User: The target is a T9SS type A sorting domain-containing protein from Flavobacterium.

Target sequence: YGYYYGGKTCAITVPGGTPEPTPVDFTRDAVSDSPLANEFTAVAYPNPFNDSFNLDIKGNHTAPVQVTVYDMMGRLLESNTITVDQANNTNIGANYPTGVYNVVVTQGEEVKMVRVVKQ

Starting minibinder: GLSAKELFAMLVRLIAIKSLMFLIGEVYEFDVRVKNLPKSISPDEIFRRVARIMRRNVRDAFGDDVSVSFEYEKVGMDLVMRVKRSESHQ

Structure prediction before any mutation:
């Protein structure tokens, strides 16, 4: 990993090669059926936390969710691909030192950032 | 190859991580370069989706103290996105 404090430019290299025969167009899904049907939320509780915290994720229960935790130095602490129900029943951060942590929760095209504080 | 869905997920995740630096005041802008953007992926469409999602997420996570603005430029086969910290609206 590069250091977040040292760099102003990040790069993602897409491998060259074979043309895609039929691309997935982001704009086809921009026409939401309902704002309520597409609502993806994630919160952490308790926050601040003394021992551990849990997530409360509301989203598509049939698709995997990726839960990733970083510290303030940008170091990856945890990365799990699990169900919404598993994520919501997982205690996180019991072994973390006091500090600020950032949780990135993704499900398909949905993303939520959650900032948590361990006291 | 890398699909548009996968690229979108990578971009939002990377920007989420780097935007933490705005909160601690270490940087006020950063670039994300997508090298060899497939022709099948519209730069404008992926940019608009990324900008919309990340602007909302930064506001929700960090409150009104930090907001972000986005712009992009196509440089050859590359897509360069610039992410800037903005002042809160007064």
């Amino acid at each position: 990993y590069g250091y977040y404090y040292g760099g102003k430019t990040c790069a993602i290299t897409v491998p060259g090669g074979t043309p895609e025969p039929t691309p997935v167009d982001f704009t086809r899904d921009a026409v939401s059926d309902s704002p309520l049907a597409n609502e993806f939320t994630a919160v952490a509780y308790p926050n601040p936390f003394n021992d551990s915290f849990n997530l409360d994720i509301k989203g598509n229960h049939t698709a995997p969710v990726q839960v990733t935790v970083y510290d303030m130095m940008g170091r990856l602490l945890e990365s799990n691909t699990i169900t919404v129900d598993q994520a919501n029943n997982t205690n996180i951060g019991a072994n973390y030192p006091t500090g600020v942590y950032n949780v990135v929760v993704t499900q398909g095209e949905e993303v939520k950032m959650v900032r948590v504080v361990k006291q | 190859g890398l699909s548009a869905k996968e690229l979108f997920a990578m971009l939002v995740r990377l920007i989420a991580i780097k935007s933490l630096m705005f909160l601690i005041g270490e940087v006020y802008e950063f670039d994300v370069r997508v090298k060899n953007l497939p022709k099948s992926i519209s730069p404008d469409e992926i940019f608009r989706r990324v900008a919309r999602i990340m602007r909302r997420n930064v506001r929700d996570a960090f409150g009104d103290d930090v907001s972000v603005s986005f712009e992009y430029e196509k440089v050859g086969m590359d897509l360069v996105m610039r992410v800037k910290r903005s002042e809160s609206h007064q």

Advisor: All structures and binding effects discussed here are inferred by computation rather than observed.

User: Is the I24V variant predicted to bind less well than the starting design?

Advisor: No, far better binding is predicted, and it becomes the parent sequence for further edits. In the binder's first helix, Ile24 only grazes target Met72, whereas Val24 packs against target Met113. The pose shifts, bringing binder Leu7 and Leu11 onto target Val14. The shorter side chain may let the helix settle differently.

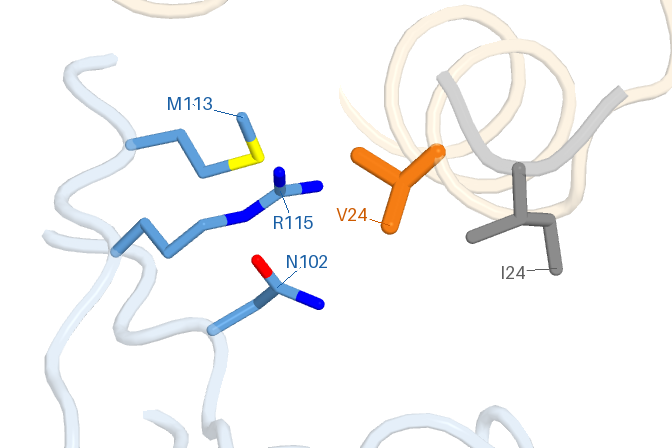
I24V near target Asn102, Met113 and Arg115, with the old side chain gray (overlaid on the new pose), the new one orange and target residues blue. Each close-up shows one of several predicted models, with close polar atoms joined by dashes; the text goes by what most predictions agree on, which may be fewer bonds.

User: Does V27N+S40G improve complementarity with the target?

Advisor: No, predicted binding is about the same, so the parent stays. Both are binder loop positions. Asn27 rests on target Lys8 as Val27 does, while Gly40 gives up serine's packing and backbone hydrogen bond with target Pro21. That bond appears dispensable.

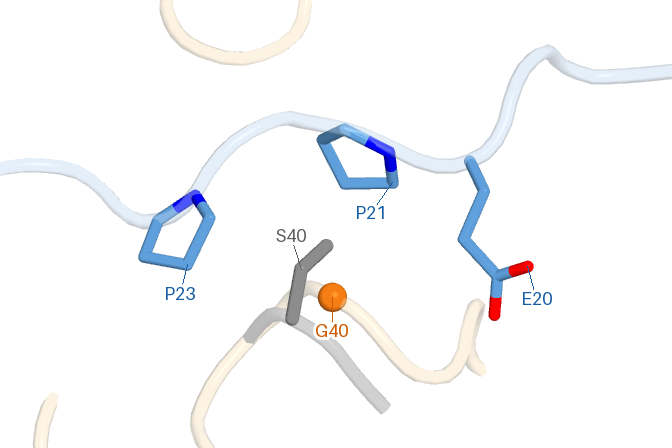
S40G beside target Glu20, Pro21 and Pro23.

User: How does F22L alter the way the binder recognises the target?

Advisor: Predicted recognition is essentially unchanged, and the edit is not kept. In the first helix, leucine covers target Lys8 and Cys10 just as phenylalanine does, so an aromatic ring seems unnecessary.

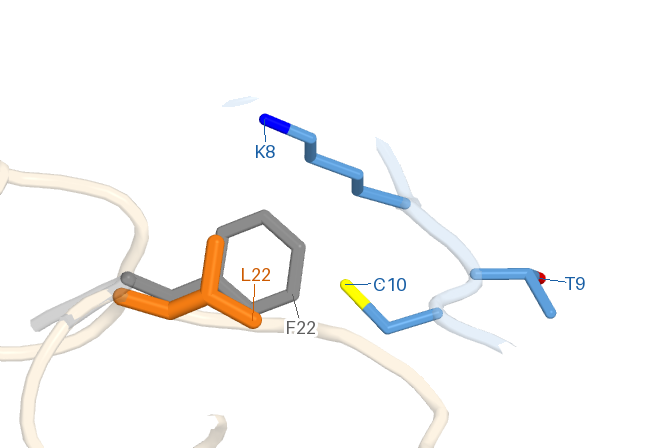
F22L beside target Lys8, Thr9 and Cys10.

User: Is E45L expected to weaken binding?

Advisor: No, comparable binding is expected, and the parent stands. Either side chain, on the binder's second helix, lies against target Phe26. Glutamate's methylene groups may already supply enough nonpolar contact.

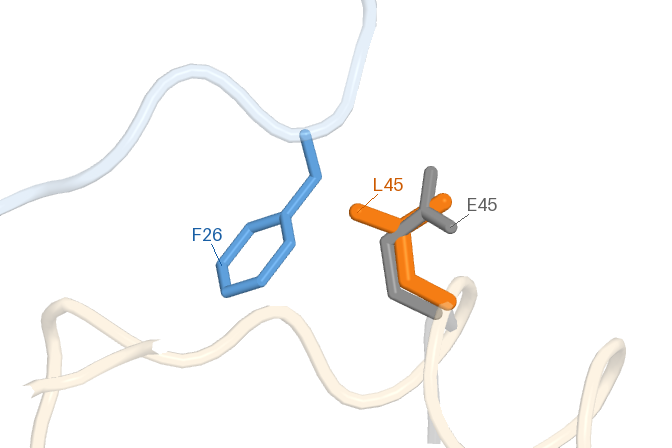
E45L beside target Phe26.

User: Does I15L improve the fit?

Advisor: No, predicted binding is far worse, and the edit is dropped. Ile15, in the first helix, hardly reaches target Ile12, yet with leucine no reliable pose emerges. So faint a contact cannot explain this; the different branching might disturb the binder's own packing.

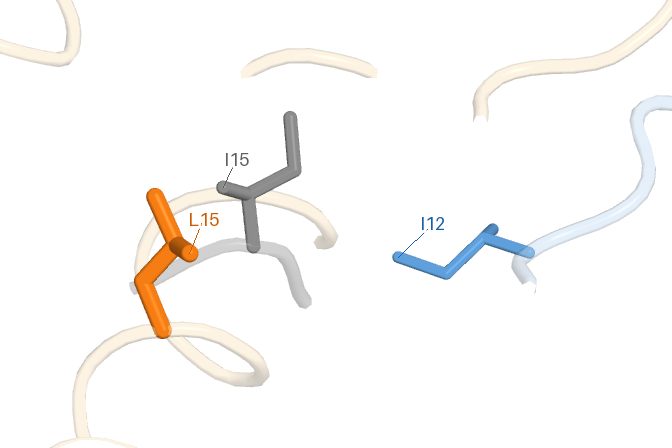
I15L near target Ile12, overlaid on the parent's pose.

User: How does E45W+R56F affect recognition?

Advisor: It is predicted to worsen greatly, so the parent remains. On the second helix, Glu45 meets target Phe26 and Arg56 skims target Glu39 and Phe40. With bulky aromatics at both sites, the binder cannot be placed confidently. Leucine's tolerance at 45 suggests that losing that charge alone is harmless, but either ring could be responsible.

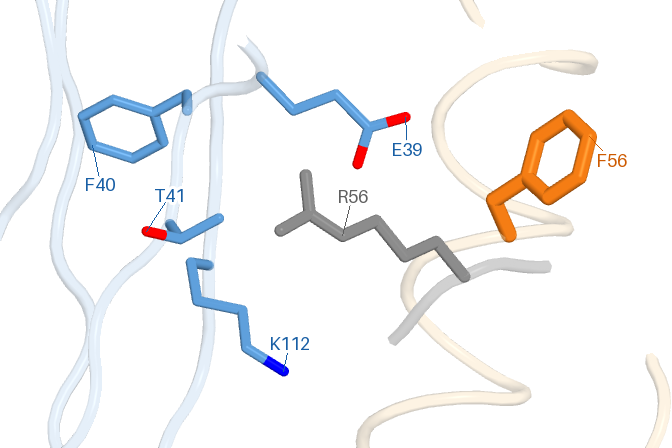
R56F near target Glu39, Phe40 and Lys112, overlaid on the parent's pose.

User: Is F8I+L14E expected to bind less well than the parent sequence?

Advisor: No, better binding is expected, and both edits are carried forward. In the first helix, Phe8 packs against target Phe26 and Glu109, while Ile8 has no lasting contact. Glu14 keeps leucine's contact with target Ile12. Elsewhere, binder Arg52 gains a salt bridge to target Glu109. That pairing may help, though neither edit can be credited alone.

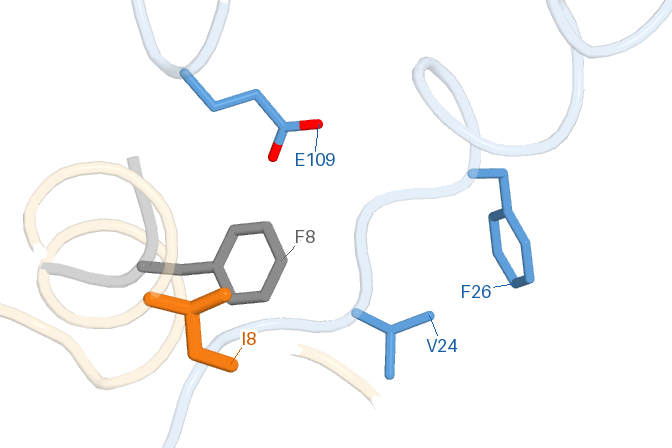
F8I near target Val24, Phe26 and Glu109.

User: Does E14L+K18R improve complementarity?

Advisor: No, computed binding worsens, and the pair is discarded. Leu14 still touches target Ile12. A turn along the helix, Lys18 spans target Cys10 and Ile12, but arginine retains only Cys10. New hydrogen bonds from binder Asn36 and Ser40 evidently do not compensate. Either edit could account for the loss.

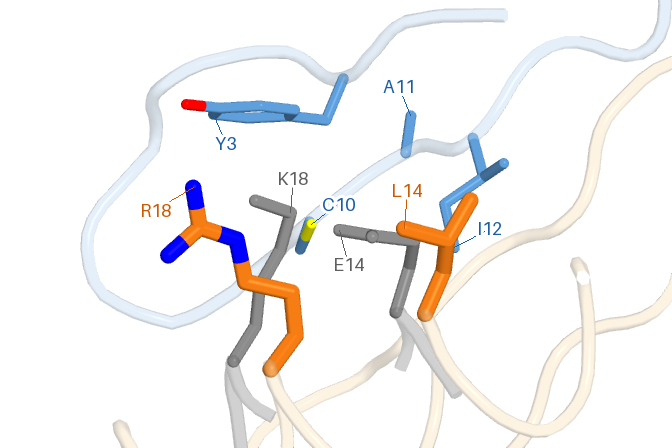
K18R and E14L near target Cys10, Ala11 and Ile12.

User: What does E26Y do to recognition?

Advisor: Predicted recognition becomes far worse, so the edit is left out. Glu26, in a binder loop, has no consistent target contact. With tyrosine the binder adopts another pose, where the ring just brushes target Gly2 and Tyr3. The contacts do not explain why.

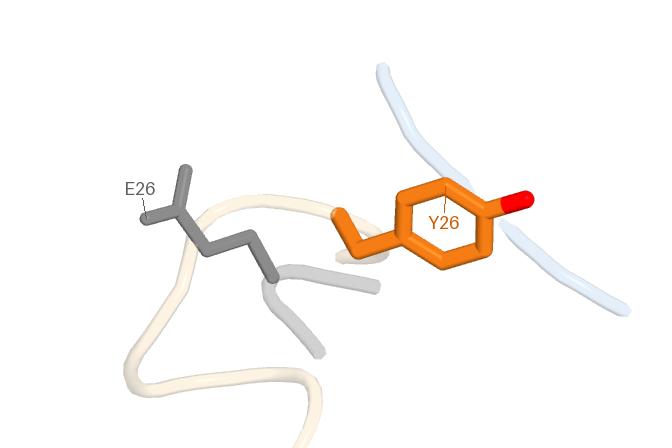
E26Y, with the old binder overlaid on the new pose and no target residue close enough to draw.

User: Is weaker binding expected from D31E+V34A?

Advisor: Yes, much weaker binding is expected, and the parent is retained. In the binder's first strand, Asp31 packs on target Thr9 and forms a backbone hydrogen bond with target Cys10, while Val34 lightly touches target Ile12 and Val14. Neither replacement holds a contact, and the pose changes. Side chains can influence backbone pairing, and alanine favors strands less than valine does, but the edits' effects cannot be separated.

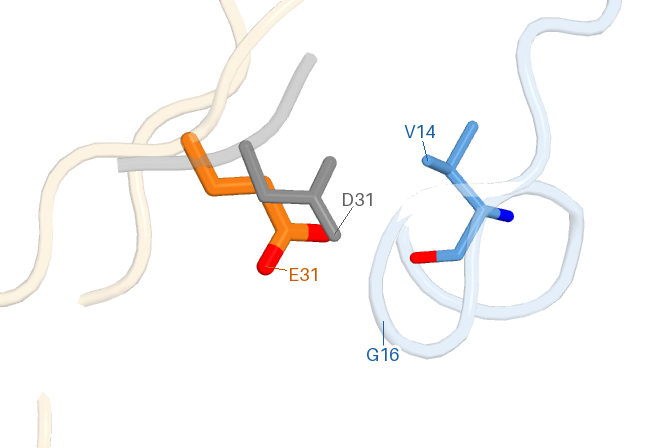
D31E near target Val14 and Gly16, with the old binder overlaid on the new pose.

User: Does R52A make the interface more complementary?

Advisor: No, modelled binding worsens, and arginine stays. From the second helix, Arg52 forms salt bridges with target Glu109 and Glu110, which short, uncharged alanine cannot. Binder Arg56 also loses its hydrogen bond to the backbone of target Phe40. The acidic patch appears to favor a positive partner.

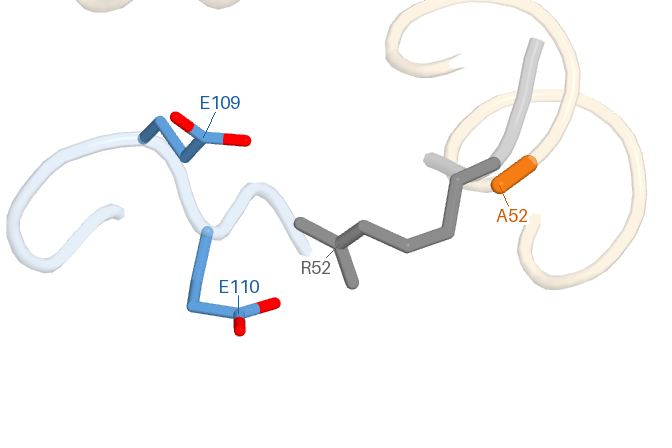
R52A beside target Glu109 and Glu110.

User: How does L11K+D60L alter recognition?

Advisor: It is predicted to worsen sharply, and neither edit is kept. Leu11, in the first helix, packs against target Val14, and Asp60, in the second, forms a salt bridge with target Lys112. The variant has no dependable pose. It puts charge at a nonpolar contact and removes it from an ion pair, and either could be costly.

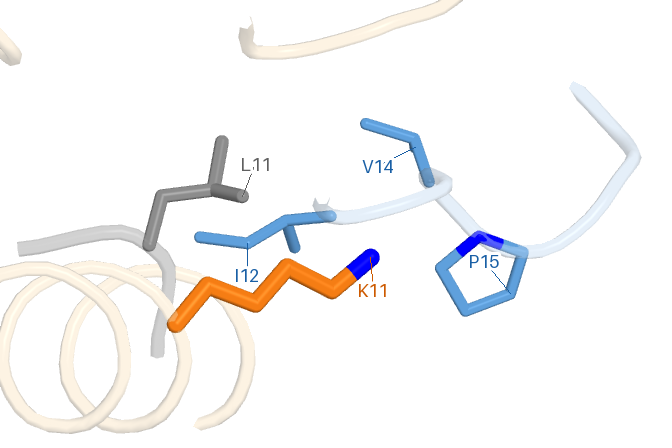
L11K near target Ile12, Val14 and Pro15, overlaid on the parent's pose.

User: Is the V32Y variant predicted to bind less well?

Advisor: Yes, far weaker binding is predicted, so valine remains. In the first strand, Val32 sits against target Ile12, whereas tyrosine meets target Cys10. Binder Lys18 loses contact with both, and the salt bridge from binder Arg52 to target Glu109 disappears. The large ring probably crowds this spot.

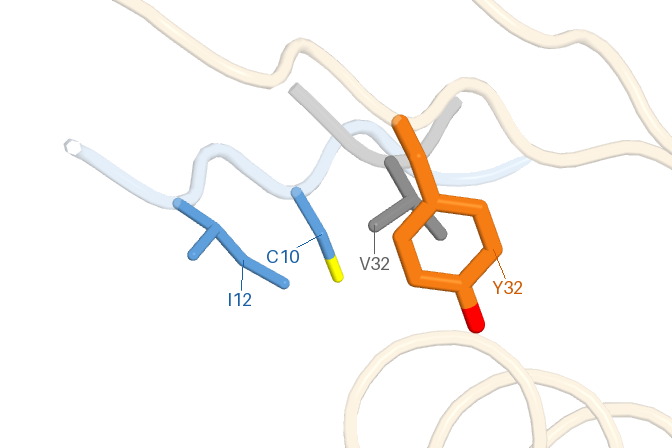
V32Y beside target Cys10 and Ile12.

User: Does A61L improve complementarity?

Advisor: Yes, predicted binding improves, and this becomes the parent sequence. Ala61, on the second helix, makes no steady contact, but leucine reaches target Met113. Binder Val24 also picks up target Asn102, and binder Ala4 meets target Pro21. The longer side chain plausibly completes a hydrophobic cluster around the methionine.

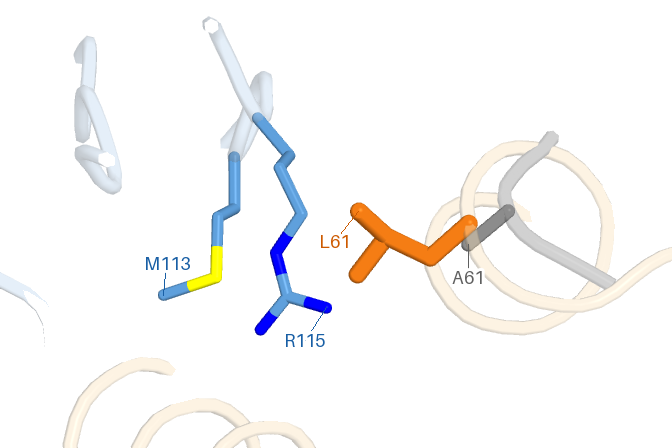
A61L beside target Met113 and Arg115.

User: How does L2A change recognition?

Advisor: Predicted recognition is about the same, and the parent stays. At the binder's N-terminal loop, leucine grazes target Pro19 and alanine grazes target Pro21. Binder Lys39 and Ser40 gain hydrogen bonds to target Glu20, without evident benefit.

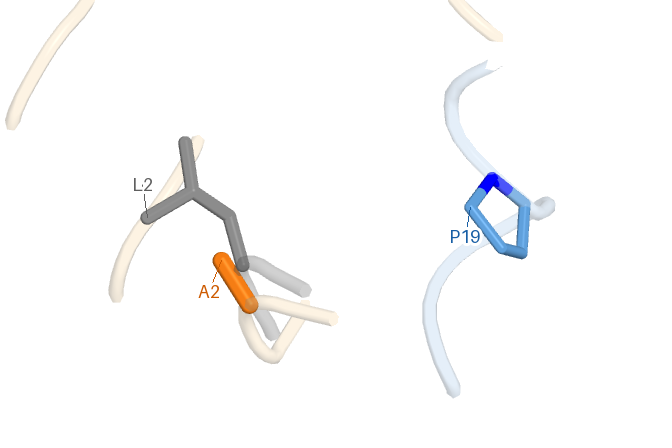
L2A near target Pro19.

User: Is V24I expected to bind less well than the parent sequence?

Advisor: Yes, weaker binding is expected, and valine is kept. Val24 now nestles against target Asn102, Met113 and Arg115, while isoleucine loses Arg115. As in the first variant, the smaller residue seems to fit better.

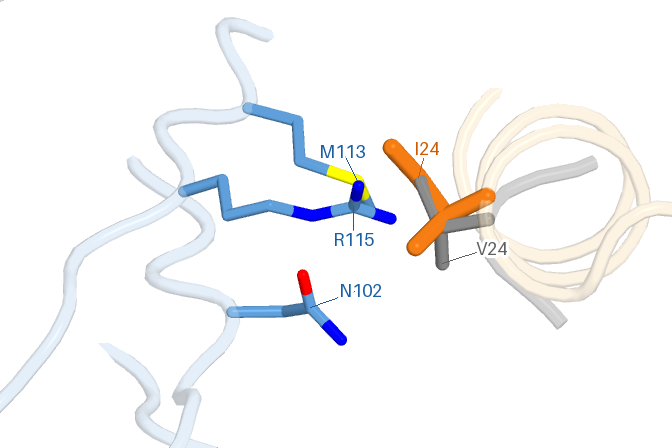
V24I beside target Asn102, Met113 and Arg115.

User: Does R13Q+R52T improve the fit?

Advisor: No, computed binding worsens, so the pair is set aside. In the first helix, Gln13 preserves arginine's packing on target Thr106 and Val111 and its hydrogen bond to the backbone of target Gly108. Thr52 forfeits the salt bridges to target Glu109 and Glu110. Given the R52A result, position 52 is the likelier cause.

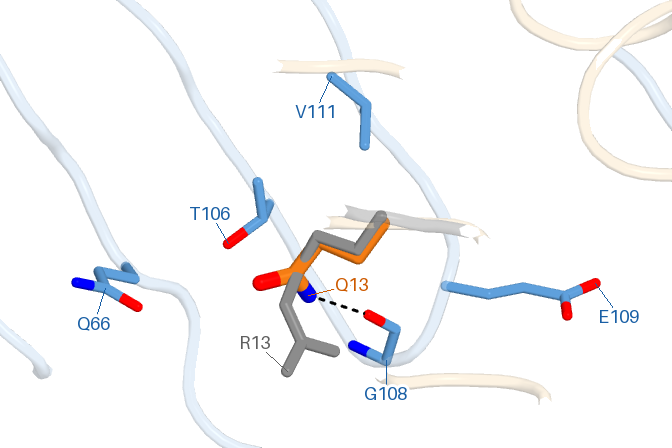
R13Q near target Thr106, Gly108 and Val111.

User: How does K18R+M21Q affect recognition?

Advisor: It is predicted to be far worse, and the parent stands. In the first helix, Lys18 packs on target Cys10 and Ile12, and Met21 on target Tyr70 and Met113. The pose shifts, leaving Arg18 only skimming target Lys8, Thr9 and Cys10, and Gln21 without a stable contact. Polar glutamine may suit that hydrophobic surface poorly, though arginine could share the blame.

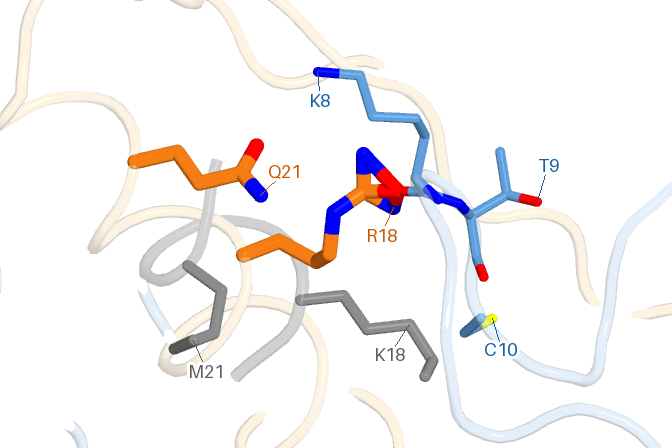
K18R and M21Q near target Lys8, Thr9 and Cys10, with the old binder overlaid on the new pose.

User: Is weaker binding predicted with A4S?

Advisor: No, comparable binding is predicted, and the edit is not adopted. Early in the first helix, alanine rests on target Pro21. Serine instead touches target Val24 and hydrogen-bonds to the backbone of target Thr22, apparently an even trade.

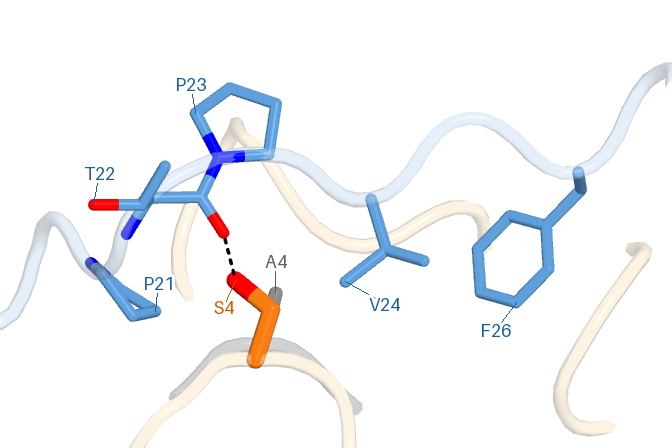
A4S near target Pro21, Thr22 and Val24.

User: Which design is best overall?

Advisor: The one carrying F8I+L14E+I24V+A61L. It is predicted to bind far better than the starting design, with a confidently modelled interface.

Final sequence: GLSAKELIAMLVREIAIKSLMFLVGEVYEFDVRVKNLPKSISPDEIFRRVARIMRRNVRDLFGDDVSVSFEYEKVGMDLVMRVKRSESHQ

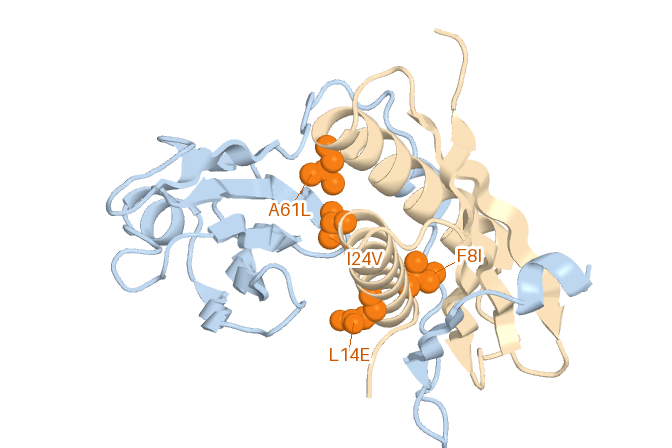
The final complex, with the target pale blue, the binder pale orange and side chains that differ from the start as orange spheres.

User: What does this target want from a binder?

Advisor: The predictions favor a binder strand, through Asp31, Arg33 and Lys35, pairing its backbone with the target from Lys8 to Val14. Beside it, they favor compact Val32 against target Ile12, and retain binder Lys18 on target Cys10 and Ile12 and binder Leu11 on target Val14.

Around target Met113, they favor nonpolar side chains of the proper size: binder Leu20 and Met21, valine over isoleucine at 24, and leucine over alanine at 61. Target Glu109 and Glu110 appear to want a long positive side chain such as binder Arg52, while binder Asp60 complements target Lys112. Binder positions 2, 4, 22, 27, 40 and 45 tolerate some change.

The predictions disfavor tyrosine at binder positions 26 and 32, leucine at 15, and short neutral residues at 52. They also disfavor E45W+R56F, D31E+V34A, L11K+D60L and both pairs containing K18R, although those edits are judged only in combination.